Researcher: The target is methylmalonyl-CoA epimerase: MEKAEVKSVHEVVLAVKDAEKAVSLYEELFGLKFTLSWELPWEKMRVRAAMIGETQFHIVESTSPDGVIAKFIEKKGEGIHHICFKVKGLKEMIERFKEKGVRLVPENPISVGNVSYIFLHPSSTYGVLIELIEEG

The starting binder is a nanobody: QVQLVESGGGLVQSGDSLRLSCTASGRISSFLSMGWYRQAPGKRRELVADIVLGGGTNYADSVKGRFTISRDNTKDTVYLQMNSLKPEDTAVYYCNAHDSYGEDEYWGKGTQVTVSS

Backbone model:
């Protein structure tokens, strides 16, 4: 019997209007060290990240008013955009979720290199956009 | 609301190539995901290819190695390059997108692809 299971919280993604102000606040309050930084020009995103144990805490700002993060903030305000679970048995997990009526975004897992991932529609999970990721 | 408009369909022969385009009325950089589905007469609509936040892609087994999805922010367009077309690829091809949080889903009206033997 193959055991499909969540192994850890891989990422927590916080969407904000001003990443440097949020980083400064989280450093002051919690002592987090935001030592990682990158941009995703395609997604119009600027990312600052700190490690909390095995979890990457991302503070994300949009670089334009028409990116994913900007549109999220416009509709829902600043807050958690998504939470990513690292899993084993992603394919089996998705099959079980479909049987239970969980909606997926997109319908099947997506691959980049050795990594597979998918989003769960927020209506299935109390309004939280959940990402599942499996590393090969 | 967001409108998705497909183009590039047509009649071709087996072995030919086609490139489909899906142009959005808004910025494609604002979508969590975009993709292509197809529906042949009397069959269920099926996923062909997706591209998702972070650049990850997925392809149906029946098109792997022959079809390629890509996107161009400057034109707000997602493409499906279809090589080595087969009669089995005959279908209406639909563009699909999910908004920035994945909640709202949008569909185009479709473009016909017909592959003759």
């Amino acid at each position: 019997m193959e055991k499909a299971e969540v192994k850890s919280v891989h990422e927590v993604v916080l969407a904000v209007k001003d990443a440097e102000k949020a980083v400064s606040l989280y450093e002051e309050l919690f002592g987090l060290k935001f030592t990682l930084s990158w941009e995703l020009p395609w997604e119009k995103m600027r990312v600052r990240a700190a490690m909390i144990g095995e979890t990457q805490f991302h503070i994300v700002e949009s670089t334009s008013p028409d990116g994913v993060i900007a549109k999220f903030i416009e509709k829902k305000g600043e807050g958690i955009h998504h939470i990513c679970f690292k899993v084993k048995g992603l394919k089996e997990m998705i099959e079980r979720f479909k049987e239970k009526g969980v909606r997926l975004v997109p319908e099947n897992p997506i691959s980049v290199g050795n990594v597979s991932y998918i989003f769960l529609h927020p209506s299935s999970t109390y309004g939280v956009l959940i990402e599942l990721i499996e590393e090969g | 609301q967001v409108q998705l408009v497909e183009s590039g369909g047509g009649l071709v022969q087996s072995g030919d190539s086609l490139r489909l385009s899906c142009t959005a009325s808004g910025r494609i950089s604002s979508f969590l995901s975009m993709g292509w589905y197809r529906q042949a007469p009397g069959k269920r609509r099926e996923l062909v290819a997706d591209i998702v936040l972070g650049g990850g892609t997925n392809y149906a087994d029946s098109v792997k190695g022959r079809f390629t999805i890509s996107r161009d922010n400057t034109k707000d367009t997602v493409y499906l390059q279809m090589n080595s077309l087969k009669p089995e690829d005959t279908a209406v091809y639909y563009c699909n997108a999910h908004d920035s949080y994945g909640e709202d889903e949008y569909w185009g009206k479709g473009t016909q692809v017909t592959v003759s033997s």

Where do they meet?

Modeller: With each chain numbered sequentially, binder CDR1 lies against target W42, K44 and D66, and CDR2 covers a largely hydrophobic patch around target P106, I110 and F119. CDR3 reaches target H121 and the helix bearing F72, K75 and K76. All structures and binding changes here are computed, not measured.

Researcher: Does I28E+E103A make this a better binder?

Modeller: No, it is predicted to be far worse. In the parent sequence, meaning the best design so far, binder I28 rests against target W42, while binder E103 forms a salt bridge with target K76. The mutant cannot be placed reliably. Putting charge beside the tryptophan and removing it beside the lysine could both hurt.

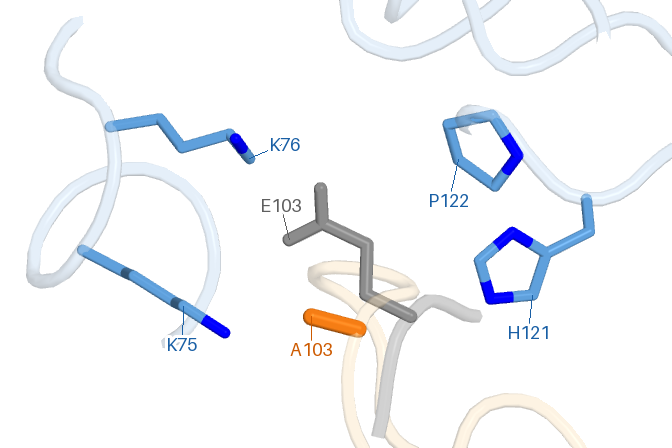
Binder E103A, overlaid on the parent's pose, with the old side chain gray, the new one orange and target K75, K76, H121 and P122 blue. Only one of the repeated predictions is pictured each time, with dashes for its possible hydrogen bonds; the description keeps to bonds found in a majority of the models.

Researcher: How should T57F+Y101S rank against the parent sequence?

Modeller: Above it in predicted binding, so both substitutions carry forward. Binder S101 gives up tyrosine's reach to target H81, P122 and L129, but still touches F72 and gains a hydrogen bond to K75. Binder F57 loses threonine's backbone hydrogen bond with target S111 and only grazes that strand. This pair alone cannot show which substitution helps.

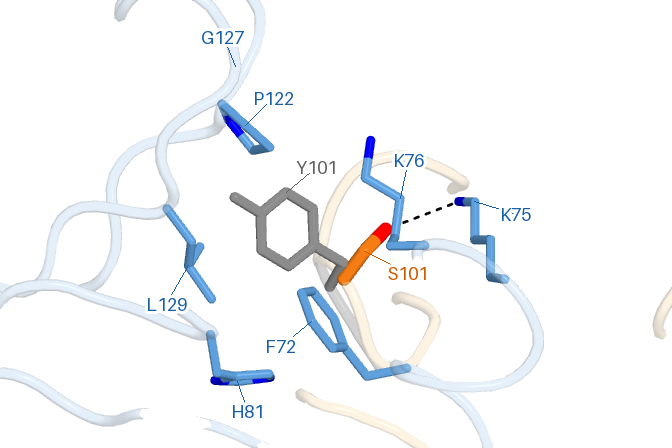
Binder Y101S among target F72, K75, H81, P122 and L129.

Researcher: Does R27M+S30Y+S101R bind more tightly or more loosely?

Modeller: Far more loosely, the model predicts, and it finds no dependable pose. Methionine cannot keep binder R27's salt bridge to target D66, tyrosine adds bulk where binder S30 meets target K71, and binder R101 would bring positive charge near target K75. Any of these might contribute.

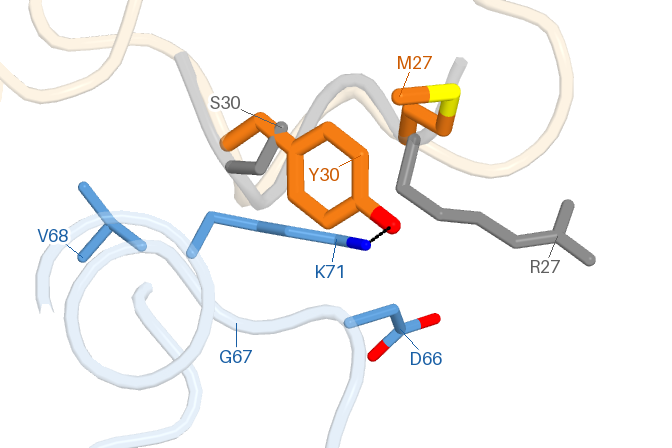
Binder R27M+S30Y beside target D66, G67, V68 and K71.

Researcher: Say whether R27H+L32A raises binding.

Modeller: It doesn't; predicted binding falls sharply, and the mutant's placement is uncertain. Histidine probably weakens the attraction binder R27 has for target D66, and alanine may leave a gap where binder L32 contacts target F119 and L129.

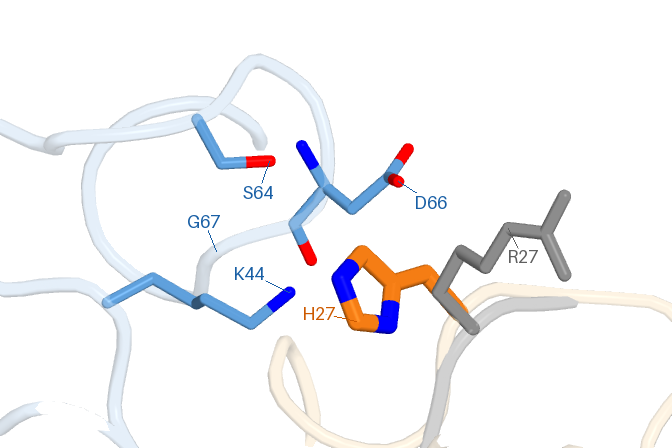
Binder R27H, overlaid on the parent's pose, near target K44, S64, D66 and G67.

Researcher: Does S101L improve the binder?

Modeller: No, it makes a far worse one in the prediction. Binder L101 lies against target F72, K75 and K76, but cannot form serine's hydrogen bond. Binder D99 also loses its salt bridge to target K75, and binder S100 its packing against target F72. A greasy side chain here appears to disturb the polar network around the lysine.

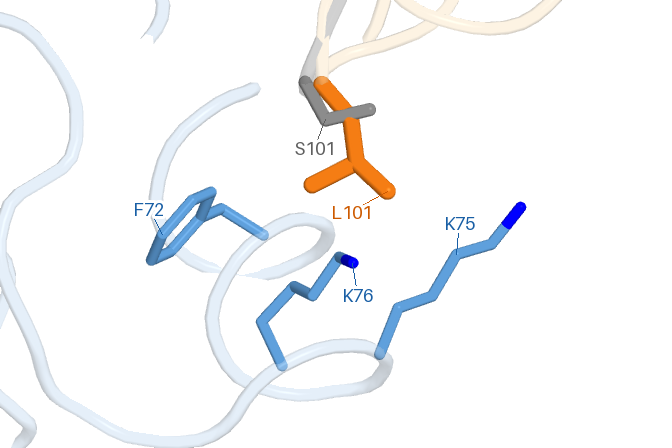
Binder S101L with target F72, K75 and K76.

Researcher: Where does H98Y rank?

Modeller: About level with the parent sequence in computed binding, so it is not kept. Either ring at binder position 98 sits against target V105. Binder L47 gains contact with target N108, without evident benefit.

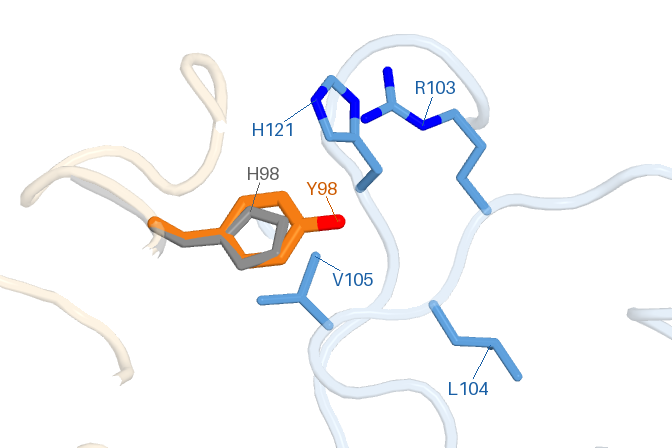
Binder H98Y near target R103, L104, V105 and H121.

Researcher: Is binding tighter or looser with R27K+L32I+F57H?

Modeller: Tighter, as modelled, and this becomes the parent sequence. Binder K27 still touches target D66, though without the salt bridge. Binder I32 trades target F119 for V105 while keeping L129, and binder H57 only brushes target I110, S111 and V112. Elsewhere, binder L47 and L53 pick up target N108 and M45, respectively. Better overall packing may explain the gain, but the three substitutions are not separated here.

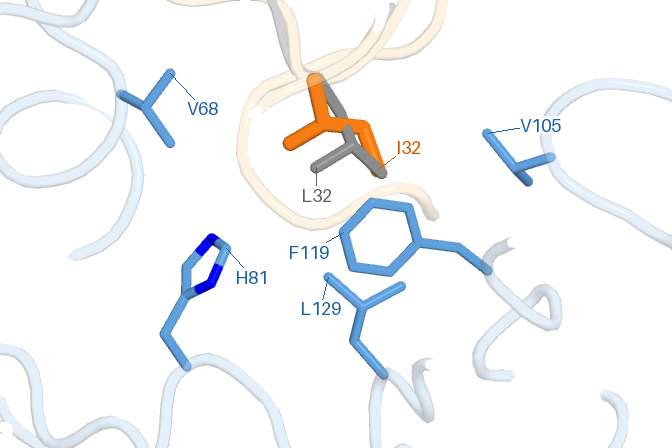
Binder L32I among target V68, H81, V105, F119 and L129.

Researcher: Does the reversion S101Y raise binding?

Modeller: No, it lowers predicted binding. Binder Y101 recovers its broad packing and its hydrogen bonds to the backbone of target G127 and L129, yet loses the bond to target K75. This isolates a preference for serine, perhaps because it suits the lysine's polar surroundings. More contacts need not mean a better design.

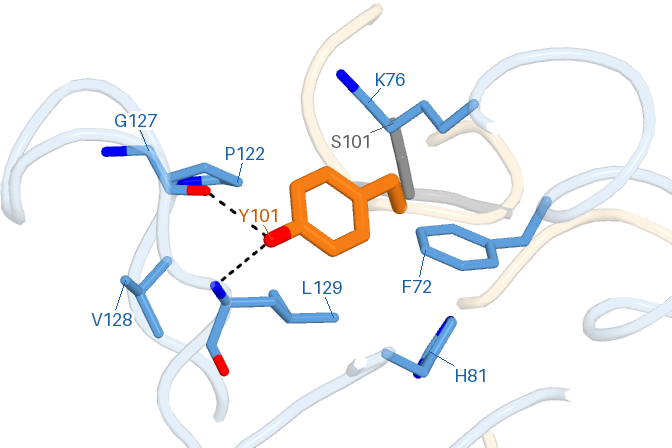
Binder S101Y with target F72, K76, H81, P122, G127 and L129.

Researcher: Does S29F+G56V+E105Y make a better binder?

Modeller: No, a much worse one is predicted. Binder F29 keeps its backbone bond with target V68 but loses serine's hydrogen bond to the D66 backbone. Binder V56 loses glycine's backbone bond to target Y117, and binder Y105 loses glutamate's salt bridge with target R103. New contacts from binder L47 and N58 apparently cannot repay these polar losses.

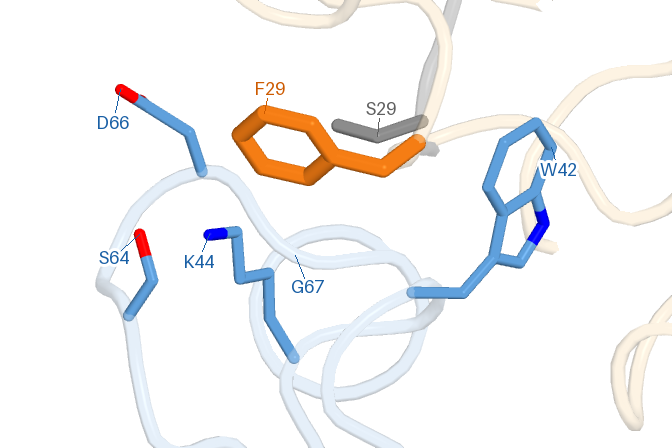
Binder S29F beside target W42, K44, D66 and G67.

Researcher: How does F31L+D50K+V52H compare with the parent sequence?

Modeller: Far below it in modelled binding, with no trustworthy pose. In the parent, binder F31 hardly meets target V68, binder D50 touches target P106, and binder V52 nestles among target P106, I110, Y117 and F119. A long, charged lysine and a polar histidine may fit that hydrophobic patch poorly, though F31L could also matter.

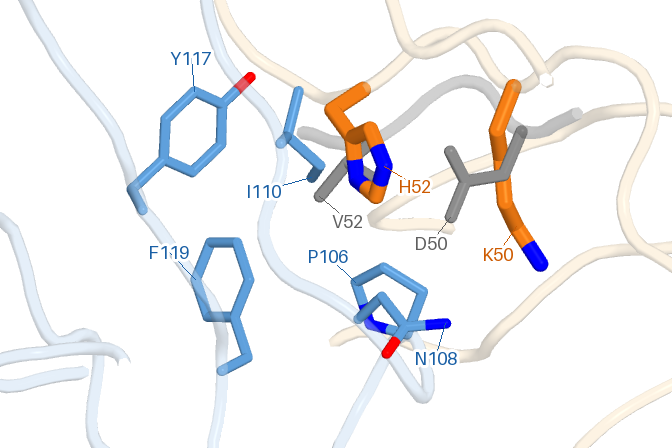
Binder D50K+V52H near target P106, I110, Y117 and F119.

Researcher: Does I32L+H98R hold the target more tightly or more loosely?

Modeller: More loosely, by prediction. Binder L32 switches from target V105 back to F119, while binder R98 keeps histidine's contact with target V105. Binder Y37, L47 and L53 lose their respective contacts with target E107, N108 and M45. That fits a preference for isoleucine, but the arginine could equally be responsible.

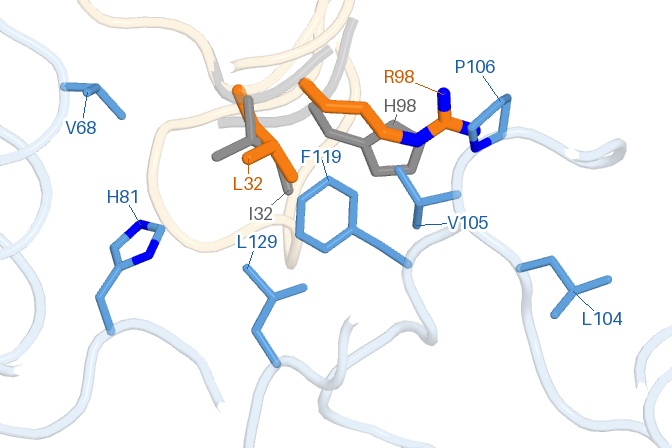
Binder I32L+H98R with target V105, F119 and L129.

Researcher: Say whether D99K+E103V raises binding.

Modeller: It doesn't; computed binding drops steeply, and no reliable pose emerges. In the parent, binder D99 pairs with target K75, and binder E103 with both K75 and K76. Reversing one charge and removing the other probably turns attraction to this helix into repulsion.

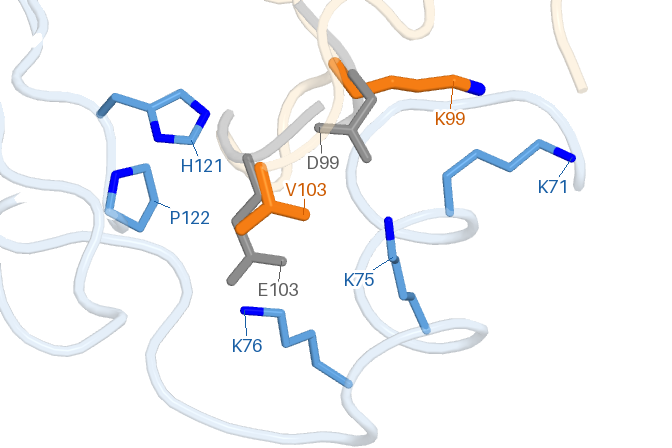
Binder D99K+E103V near target K71, K75, K76 and H121.

Researcher: Is the binder better with S29H+H98W+S101D?

Modeller: No, it is expected to be worse. Binder H29 adds contact with target W42, binder W98 reaches target H121, and binder D101 forms salt bridges with target K75 and K76. Those gains do not explain the result. Losses elsewhere might: binder S30's backbone bond with target D66 disappears, as does the packing of binder Y37 and L53 against target E107 and M45.

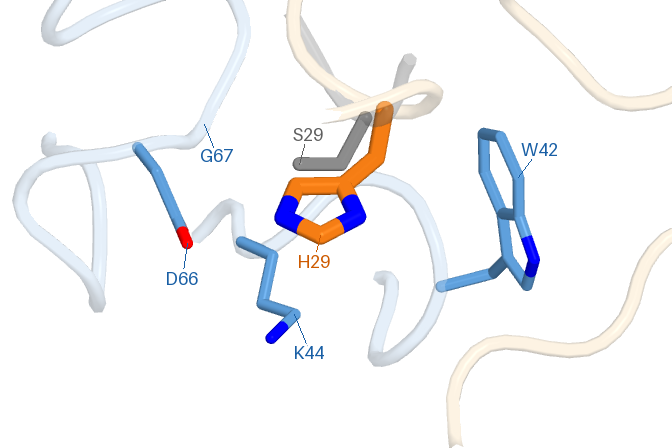
Binder S29H beside target W42, K44, D66 and G67.

Researcher: How should D99N be ranked?

Modeller: Below the parent sequence in predicted binding. Asparagine keeps aspartate's shape without its charge, and binder N99 merely skims target K75 where D99 forms a salt bridge. Binder S101 and E103 also lose their bonds to that lysine, suggesting that the charge at position 99 organizes the surrounding network.

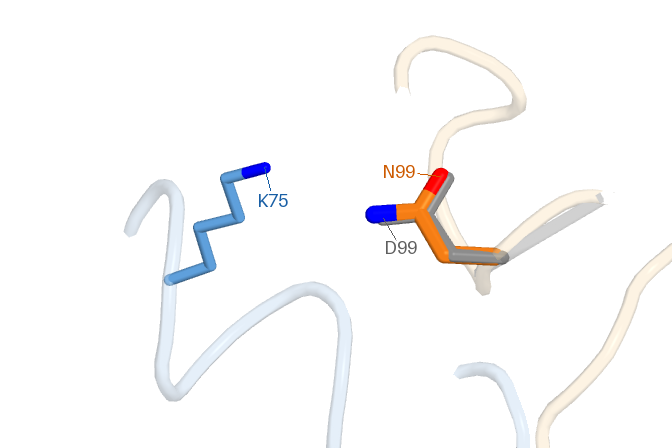
Binder D99N with target K75.

Researcher: Does D50P bind more tightly or more loosely?

Modeller: More tightly, according to the model, and it is kept. Binder P50 retains aspartate's contact with target P106 and adds I110. Binder L47 also reaches target P106, although binder V52 loses target Y117. A compact, nonpolar ring plausibly suits this hydrophobic patch better than a carboxylate, which is costly to remove from water.

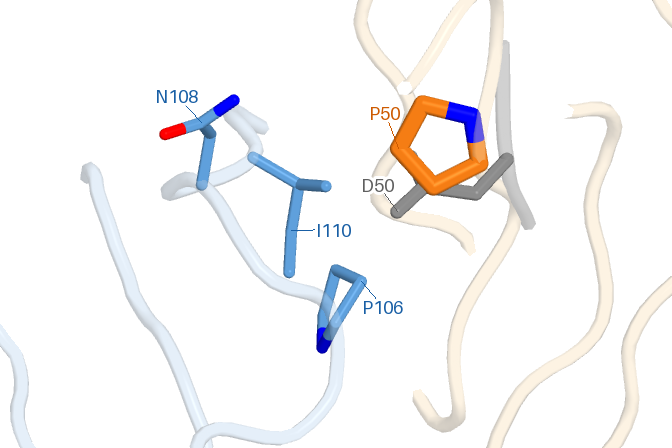
Binder D50P beside target P106, N108 and I110.

Researcher: Which design is best overall?

Modeller: The one carrying R27K+L32I+D50P+T57H+Y101S, predicted to bind far better than the start, with a confidently modelled interface: QVQLVESGGGLVQSGDSLRLSCTASGKISSFISMGWYRQAPGKRRELVAPIVLGGGHNYADSVKGRFTISRDNTKDTVYLQMNSLKPEDTAVYYCNAHDSSGEDEYWGKGTQVTVSS

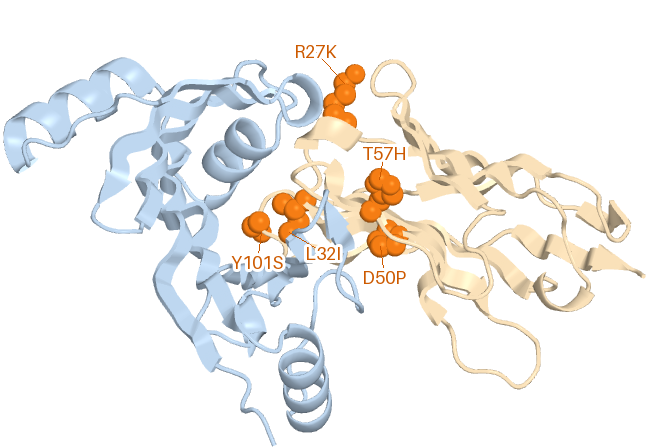
The final complex, with the target pale blue, the binder pale orange and side chains that differ from the start as orange spheres.

Researcher: What does this target want from a binder?

Modeller: The predictions favor an acidic CDR3, with binder D99, E103 and D104 facing the target's K75 and K76 helix, and binder E105 facing target R103. Of these acids, only D99 is tested alone. At binder position 101, small, polar serine is favored over leucine or tyrosine, while position 98 accepts histidine or tyrosine.

Against target P106, I110, F119 and L129, they favor modestly sized nonpolar side chains: binder P50 most clearly, with V52 and I32 supported only by combined substitutions. In the final model, binder I32 touches target F119 and L129, so its V105 contact looks dispensable. That design also keeps binder I28 against target W42, and small residues at binder positions 29, 30 and 56 making hydrogen bonds.

The predictions argue against removing acids near the target's lysines and, less certainly, against enlarging those small residues or placing charge on the hydrophobic patch. Avoid buying extra contact at one position by breaking its neighbors' polar bonds.